# Design review: a nanobody against Cavenderia fasciculata thioredoxin

The target was thioredoxin from Cavenderia fasciculata.

Target sequence: MSYIEPKSAQEFDSAIESALKNDPYVVIYYTATWCGPCRAIAPVFTKSSQDNTNVKFFKVDIDLTQESPRVATISSVPKFEFYKSGSKVSEFAGASAANLNKSVADLQA

Starting nanobody, numbered sequentially along the chain: QVQLQESGGGLVQPGGSLRLSCAASGSIISRSAVGWYRQAPGKQREPVAISEDYSNIRYAEPVKGRFTISRDNAQNKVYLQMNSLKPEDTAVYYCWLGDYDTGRYSWGQGTQVTVSS

All structures and outcomes described here came from computational prediction, and none was measured.

## Tyr105 to Arg

The predicted affinity of the Tyr105 to Arg variant rose above that of the starting design, the initial reference. In the binder's CDR3, Tyr105 had rested against the target's Trp34, Ile62 and Ile74 to Ser76, hydrogen bonding to the backbone of Ile74 and pairing main chains with Ser75.

Arginine kept those bonds and the packing on Trp34 and Ile62, and added hydrogen bonds to the target's Gln66 and Val71 backbone. Its long stem and polar tip plausibly suited a site with both nonpolar surface and hydrogen bond acceptors. This variant became the reference.

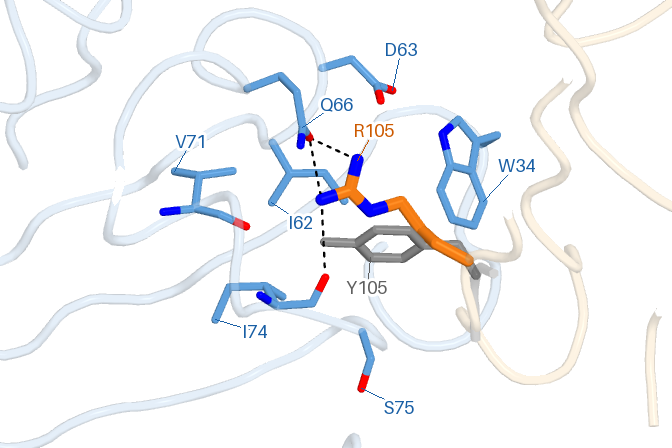
Tyr105 to Arg, with the old side chain in gray, the new one in orange and target residues including Trp34, Ile62, Gln66 and Val71 in blue. Throughout, dashed lines are the polar contacts of just the one model drawn; the text follows the consensus of the predictions, so the two can differ.

## Gly98 to Ser

Carrying Gly98 to Ser, the binder was predicted to bind far worse than the reference. This CDR3 glycine had only grazed the target's Trp34, and the variant could not be placed reliably on the target. Serine may have cost the loop some of glycine's backbone freedom while offering little in return. The change was dropped.

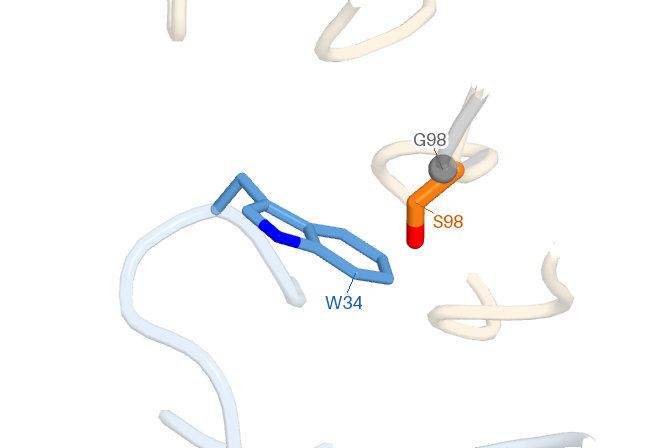
Gly98 to Ser, overlaid on the earlier design's pose beside the target's Trp34.

## Arg104 to Tyr

Arg104 to Tyr came out as probably indistinguishable from the reference in predicted binding. The CDR3 arginine had made only glancing contact with the target's Trp34, Ser75 and Ser76, whereas tyrosine lay against Ser76. Exchanging a charge for a ring to so little effect suggested that the arginine had contributed little. The reference was unchanged.

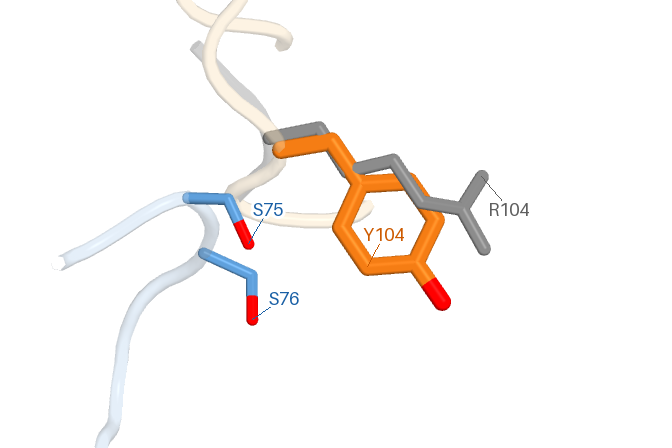
Arg104 to Tyr beside the target's Ser75 and Ser76.

## Trp96 to Phe and Gly103 to Glu

With Trp96 to Phe and Gly103 to Glu, both in CDR3, the binder's engagement with the target was predicted to be severely impaired. Trp96 had brushed the target's Trp34 and Asp63, while Gly103 had formed a main-chain hydrogen bond with the target's Val77.

The variant had no dependable bound arrangement. The smaller ring might have supported the loop less well, or glutamate might have disturbed the backbone pairing, but the two effects could not be separated. Neither change was kept.

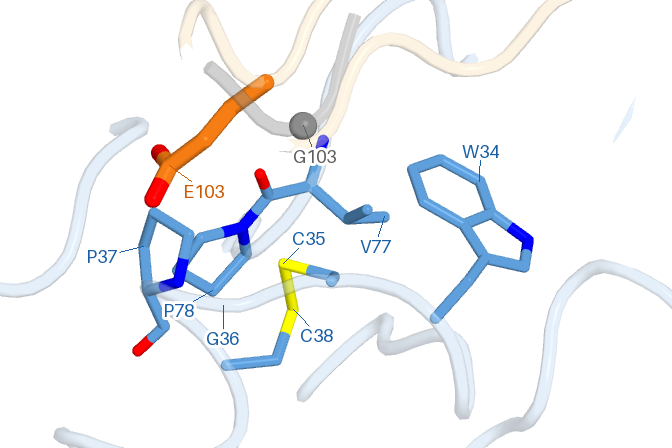
Gly103 to Glu, overlaid on the earlier design's pose near the target's Trp34 to Cys38, Val77 and Pro78.

## Arg105 to Ser

The Arg105 to Ser variant's computed affinity sank far below the reference, and its position on the target became uncertain. Serine was probably too short to cover the target's Trp34 and Ile62 or to reach Gln66 and the Val71 and Ile74 backbones as arginine had. Although any such substitution could in principle still pair main chains with the target's Ser75, the site appeared to need a substantial side chain too. Arg105 stayed.

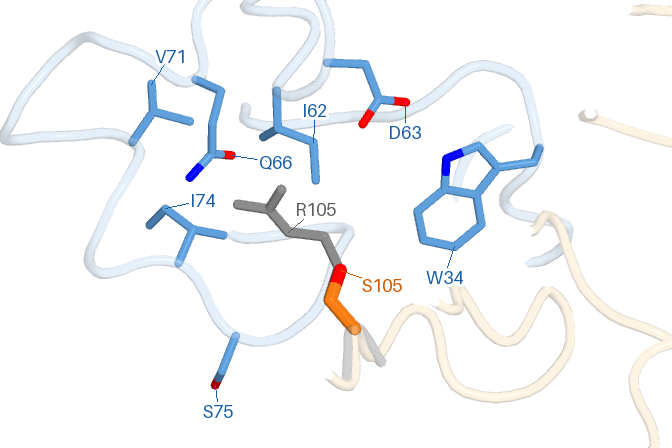
Arg105 to Ser, overlaid on the earlier design's pose among the target's Trp34, Ile62, Gln66, Val71 and Ile74.

## Ala33 to Met and Arg104 to Asn

A binder carrying Ala33 to Met and Arg104 to Asn was predicted to bind much worse than the reference. In CDR1, methionine lay against the target's Trp34 just as alanine had. Asparagine replaced the arginine's loose contacts with a hydrogen bond to the target's Ser76.

Elsewhere, the binder's Glu52 in CDR2 lost its hydrogen bond to the target's Thr33. The bulkier methionine could have displaced that part of the interface, but neither change was tested alone, and the contacts did not readily explain so large a fall. Both were discarded.

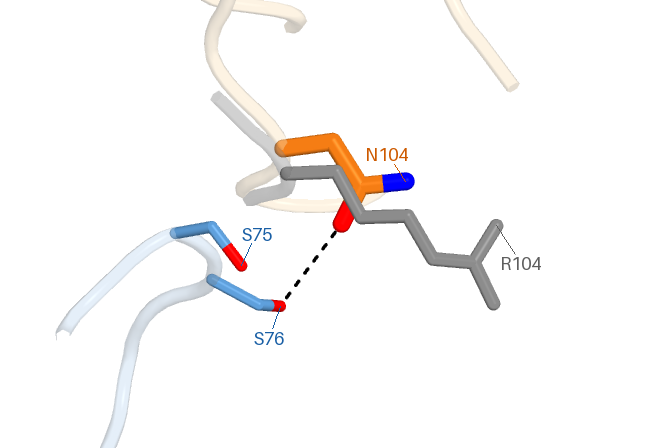
Arg104 to Asn next to the target's Ser75 and Ser76.

## Gly98 to Arg

Gly98 to Arg was flagged as probably far looser than the reference in modelled binding. Where glycine had sat lightly beside the target's Trp34, arginine introduced a long, charged side chain, and no convincing complex emerged. The largely nonpolar surface nearby may have offered the charge no partner. Glycine was retained.

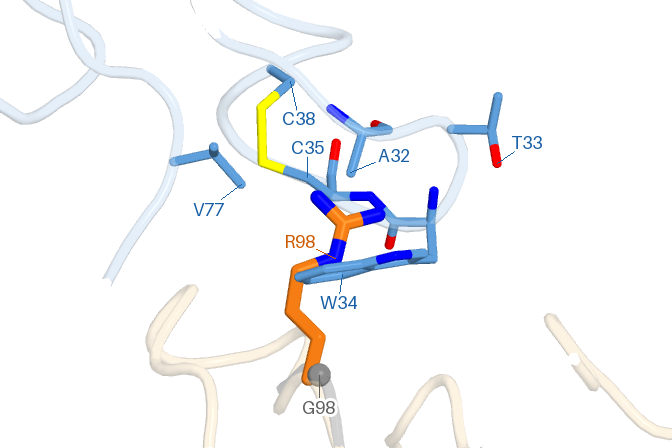
Gly98 to Arg, overlaid on the earlier design's pose near the target's Thr33, Trp34, Cys35 and Val77.

## Gly98 to Asp

When the binder took on Gly98 to Asp, its predicted engagement was greatly weakened. Again, a faint contact with the target's Trp34 gave way to an unresolved binding mode. Serine, arginine and aspartate had all fared badly, which suggested that the difficulty lay in placing a strongly polar group here, whatever its charge. The reference stood.

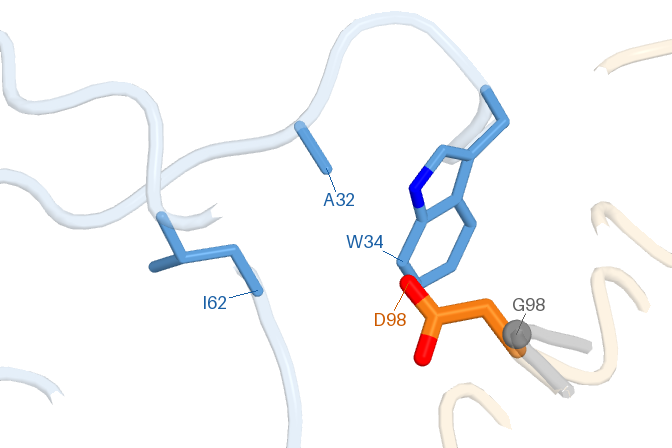
Gly98 to Asp, overlaid on the earlier design's pose near the target's Ala32, Trp34 and Ile62.

## Gly98 to Tyr and Arg104 to His

The variant combining Gly98 to Tyr and Arg104 to His climbed above the reference in predicted affinity. Where glycine had scarcely reached the target, tyrosine nestled against its Trp34, Pro37 and Val77 and hydrogen bonded to the Val77 backbone. Such a ring could cover nonpolar surface while presenting its hydroxyl to the main chain. Histidine, replacing a loosely engaged arginine, lay against the target's Ser75 and bonded to its backbone.

The binder also shifted on the target. Its framework Tyr37 left the target's Gln66, gaining a hydrogen bond to Trp34 and packing against Asp63, while its framework Gln44 came into contact with Gln66. The binder's Ala33 lost the target's Trp34, and its Glu52 lost the bond to Thr33. The gain could be credited only to the pair, and both changes entered the reference.

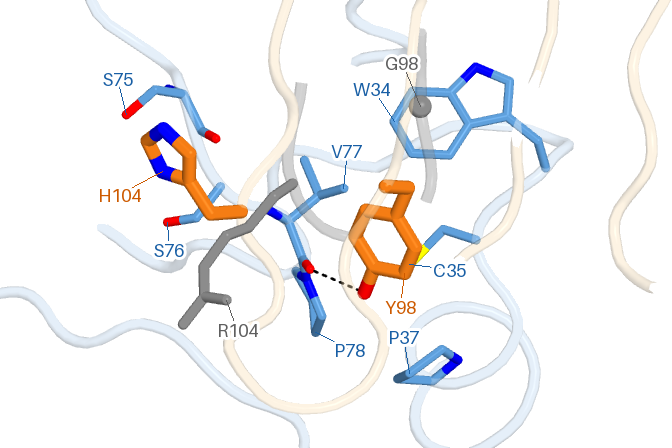
Gly98 to Tyr and Arg104 to His against the target's Trp34, Pro37, Ser75 and Val77.

## Tyr98 to Lys and His104 to Gln

Carrying Tyr98 to Lys and His104 to Gln, the binder was expected to bind far worse than the reference. No trustworthy placement was found. Lysine lacked the flat face that had met the target's Trp34, Pro37 and Val77, and glutamine may not have reproduced histidine's fit against the target's Ser75. Either could have contributed, and both were set aside.

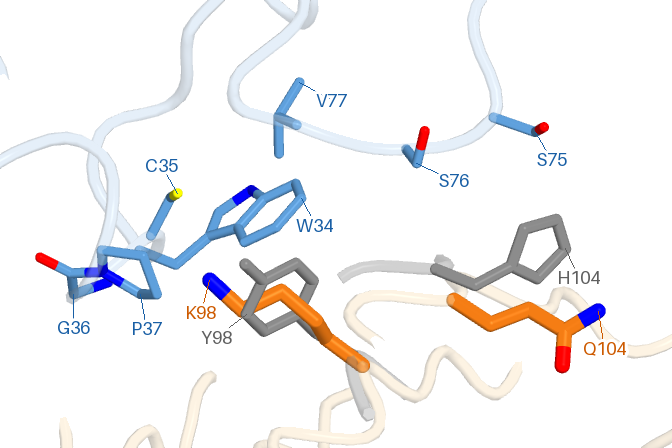
Tyr98 to Lys and His104 to Gln, overlaid on the earlier design's pose near the target's Trp34, Pro37, Ser75 and Val77.

## Tyr98 to Asn

Tyr98 to Asn registered as probably much looser than the reference in predicted binding, with no settled orientation on the target. Asparagine could form hydrogen bonds, but it had neither tyrosine's reach toward the target's Val77 backbone nor its broad surface for Trp34 and Pro37. Because His104 was still present, this variant showed that the reference depended on Tyr98, which was kept.

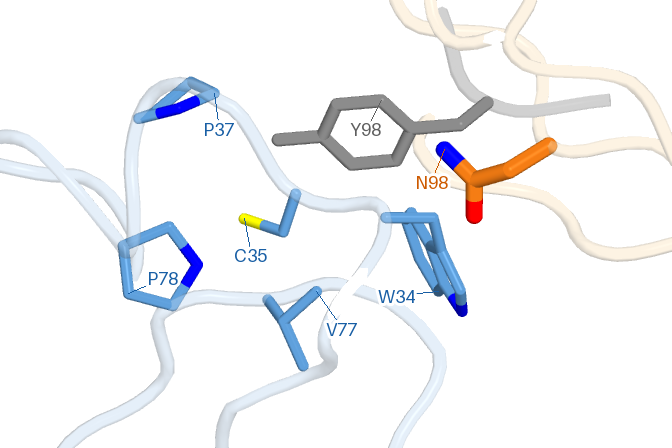
Tyr98 to Asn near the target's Trp34, Pro37 and Val77.

## Arg105 to Leu

With Arg105 to Leu, the binder's predicted engagement was preserved at about the reference level. In the shifted complex, arginine no longer bonded to the target's Gln66 or Val71, though it still lay on Trp34, bonded to the Ile74 backbone and paired main chains with Ser75.

Leucine gave up the Ile74 bond, kept the other contacts and added packing against Ser75. Nonpolar contact apparently made up for the lost bond, so a charge was not required here. With no clear gain, Arg105 remained.

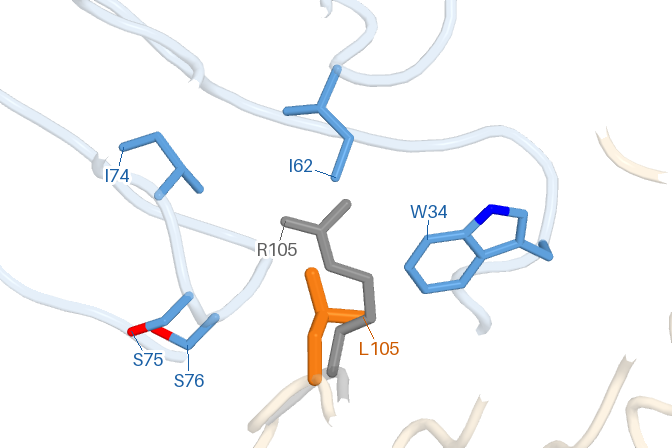
Arg105 to Leu beside the target's Trp34, Ile74 and Ser75.

## Tyr98 to His and Gly103 to Ser

For the variant with Tyr98 to His and Gly103 to Ser, modelled affinity fell far below the reference. Both original residues had hydrogen bonded to the target's Val77 backbone, and the variant yielded no credible complex. Histidine's smaller, more polar ring may have covered the target's Trp34 and Pro37 poorly, or serine may have strained the loop. The cause remained open, and neither change advanced.

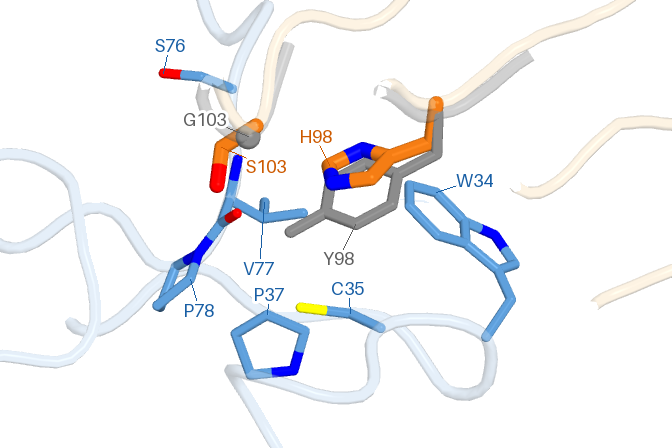
Tyr98 to His and Gly103 to Ser, overlaid on the earlier design's pose near the target's Trp34, Pro37 and Val77.

## Tyr98 to Trp

Bearing Tyr98 to Trp, the binder was predicted to bind much worse than the reference, and its placement was unreliable. Tryptophan was larger than tyrosine and held its hydrogen bond donor in a different position. Aromatic character alone was apparently insufficient at the patch formed by the target's Trp34, Pro37 and Val77, where ring shape probably mattered as well. Tyrosine stayed.

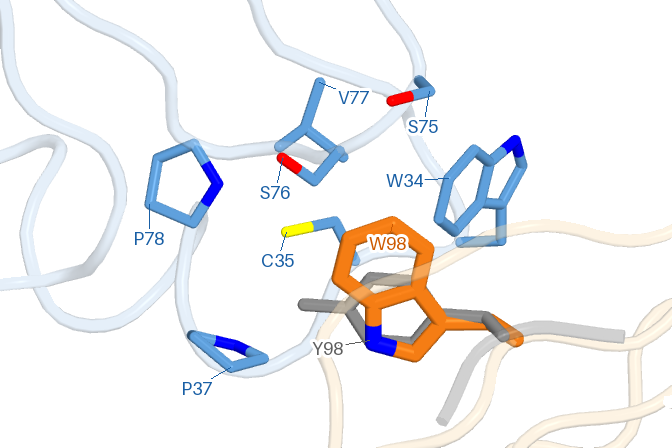
Tyr98 to Trp near the target's Trp34, Cys35, Pro37 and Val77.

## Arg58 to Val and Arg105 to Lys

Arg58 to Val with Arg105 to Lys was flagged as probably far looser than the reference in computed binding. Arg58, in CDR2, had only skimmed the target's Thr33 and Trp34, while Arg105 had engaged its Trp34, Ile74 and Ser75. The variant gave no well-defined complex. Lysine preserved the charge but not arginine's flat, hydrogen bonding head, although the valine could equally have been responsible. Both changes were dropped.

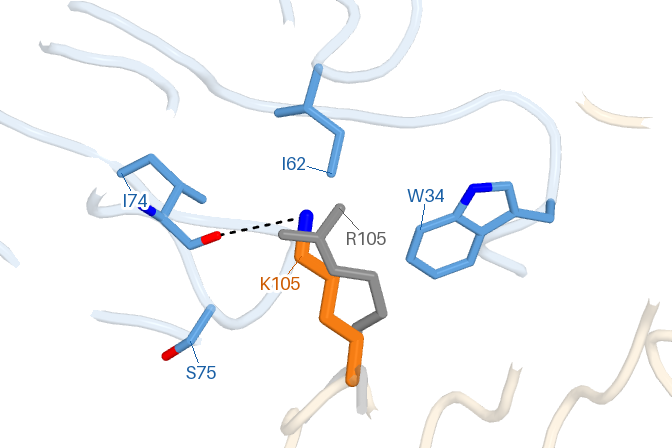
Arg105 to Lys beside the target's Trp34, Ile62, Ile74 and Ser75.

## Arg58 to Ile

Once the binder took on Arg58 to Ile, its expected engagement was badly impaired. Isoleucine made no lasting contact with the target, but arginine's contact with the target's Thr33 and Trp34 had been too light to explain the loss. An indirect effect on CDR2 shape or surface charge was possible, and would also fit the preceding valine variant. Arg58 was retained.

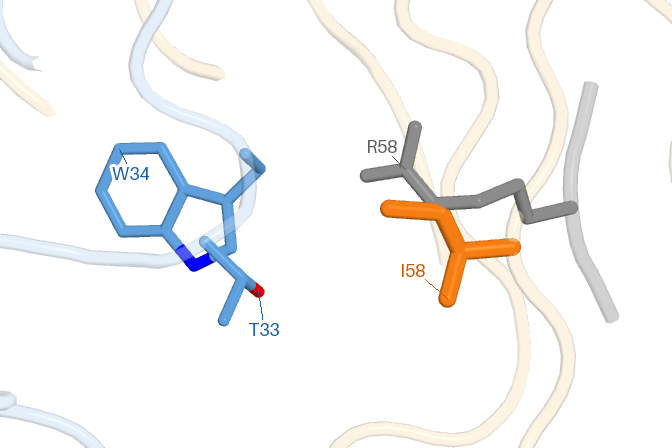
Arg58 to Ile near the target's Thr33 and Trp34.

## Arg105 to Ile

The Arg105 to Ile variant's predicted affinity rose far above the reference. Isoleucine surrendered arginine's bond to the target's Ile74 backbone, kept the Trp34 contact and the main-chain pairing with Ser75, and also packed against Ser75.

Leucine had made the same contacts without a gain, so the contacts alone did not explain the difference. Isoleucine branches next to the backbone and favors an extended conformation, which may have steadied the pairing while still supplying enough bulk for Trp34. This variant became the reference.

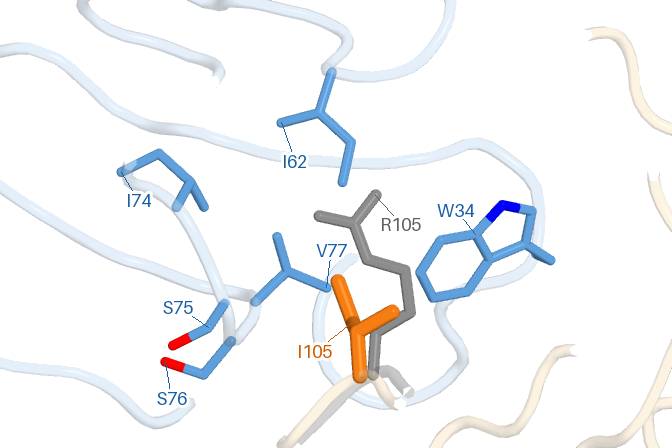
Arg105 to Ile against the target's Trp34, Ile74, Ser75 and Ser76.

## Tyr98 to Trp in the Ile105 background

Carrying Tyr98 to Trp alongside Ile105, the binder was predicted to bind worse than the reference. This time the complex was well defined. Tryptophan kept tyrosine's contacts with the target's Trp34, Pro37 and Val77, including the backbone hydrogen bond, and also reached Cys35.

The wider contact brought no benefit, perhaps because the larger ring fitted less comfortably. Ile105 seemed to cushion the substitution, but tyrosine was preferred in both backgrounds and was kept.

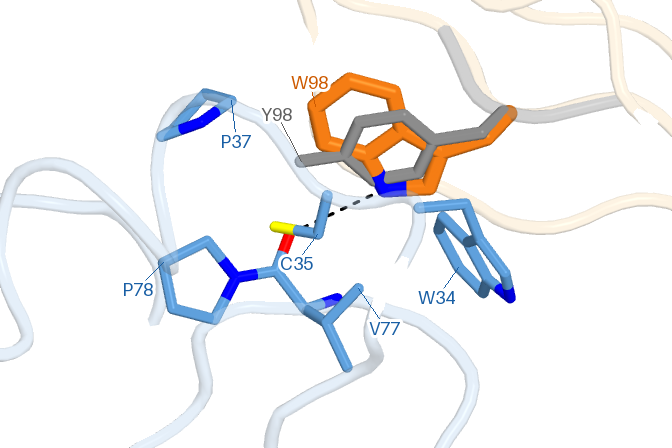
Tyr98 to Trp against the target's Trp34, Cys35, Pro37 and Val77.

## Gly103 to Gln and Ile105 to Val

Gly103 to Gln with Ile105 to Val came out as probably looser than the reference in predicted binding. Glutamine preserved the main-chain bond to the target's Val77, added packing on Pro37 and gained a backbone-mediated bond to Ser76. Valine made the same contacts with the target's Trp34 and Ser75 as isoleucine had.

No lost contact accounted for the decline. Valine, one carbon smaller, may have filled the site less fully, or glutamine may have restricted the loop. Neither change was adopted.

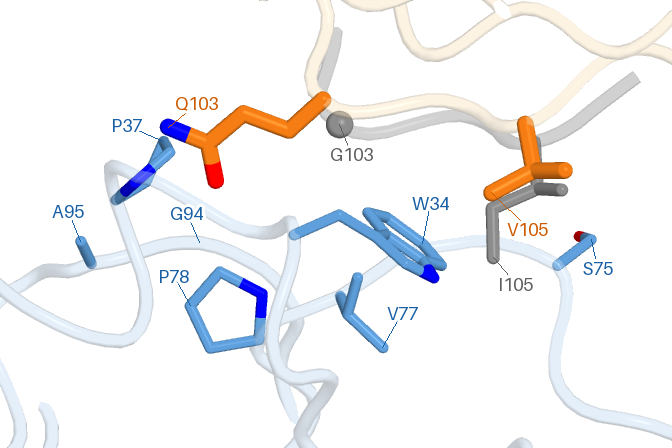
Gly103 to Gln and Ile105 to Val near the target's Trp34, Pro37, Ser75 and Val77.

## The final design and the target's preferences

The best design overall was the Arg105 to Ile variant, which differed from the start by Gly98 to Tyr, Arg104 to His and Tyr105 to Ile. It was predicted to bind far better than the starting nanobody, and its interface was modelled with confidence.

Final sequence: QVQLQESGGGLVQPGGSLRLSCAASGSIISRSAVGWYRQAPGKQREPVAISEDYSNIRYAEPVKGRFTISRDNAQNKVYLQMNSLKPEDTAVYYCWLYDYDTGHISWGQGTQVTVSS

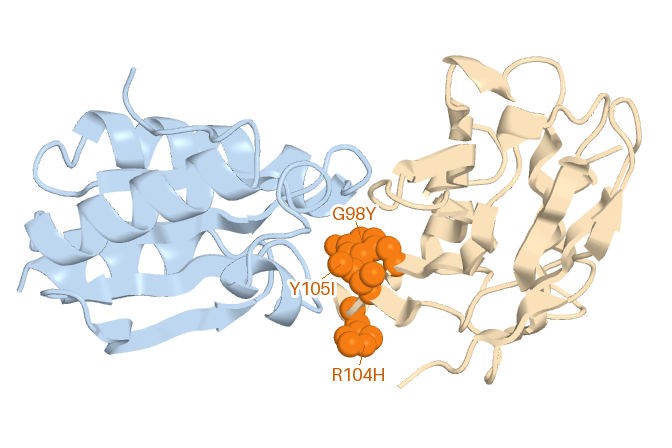
The whole final complex, with the target in pale blue, the binder in pale orange and the side chains that differ from the start as orange spheres.

The final interface centered on the target's Trp34, which was surrounded by the binder's Ile50, Glu52, Trp96, Tyr98 and Ile105 and hydrogen bonded to its Tyr37. The binder's Tyr98 and Tyr100 covered Pro37 in the adjoining target helix, and CDR3 bonded to the backbone of the target's Ser75 to Val77 loop. At the edges, the binder's Glu52 formed a salt bridge with the target's Arg39, and framework residues Tyr37, Gln44 and Arg45 engaged the target's Asp63, Gln66 and Glu67.

The predictions favored nonpolar packing around the target's Trp34 together with hydrogen bonds to that loop's backbone. At binder position 98 they favored tyrosine, which supplied both. At position 105 they favored isoleucine, nonpolar and branched near the backbone, over leucine or arginine. Histidine at 104 suited the target's Ser75, though its own contribution was never isolated. Gly103 and Trp96 were the safer choices to keep, with the caveat that they were only replaced alongside other changes.

The predictions disfavored small polar or charged residues and the larger tryptophan at binder position 98, serine at 105, and isoleucine at 58. Arg58 appeared worth keeping even though it ended up near the like charge of the target's Arg39. Added contacts were not a reliable guide, since several variants gained them and still lost predicted affinity.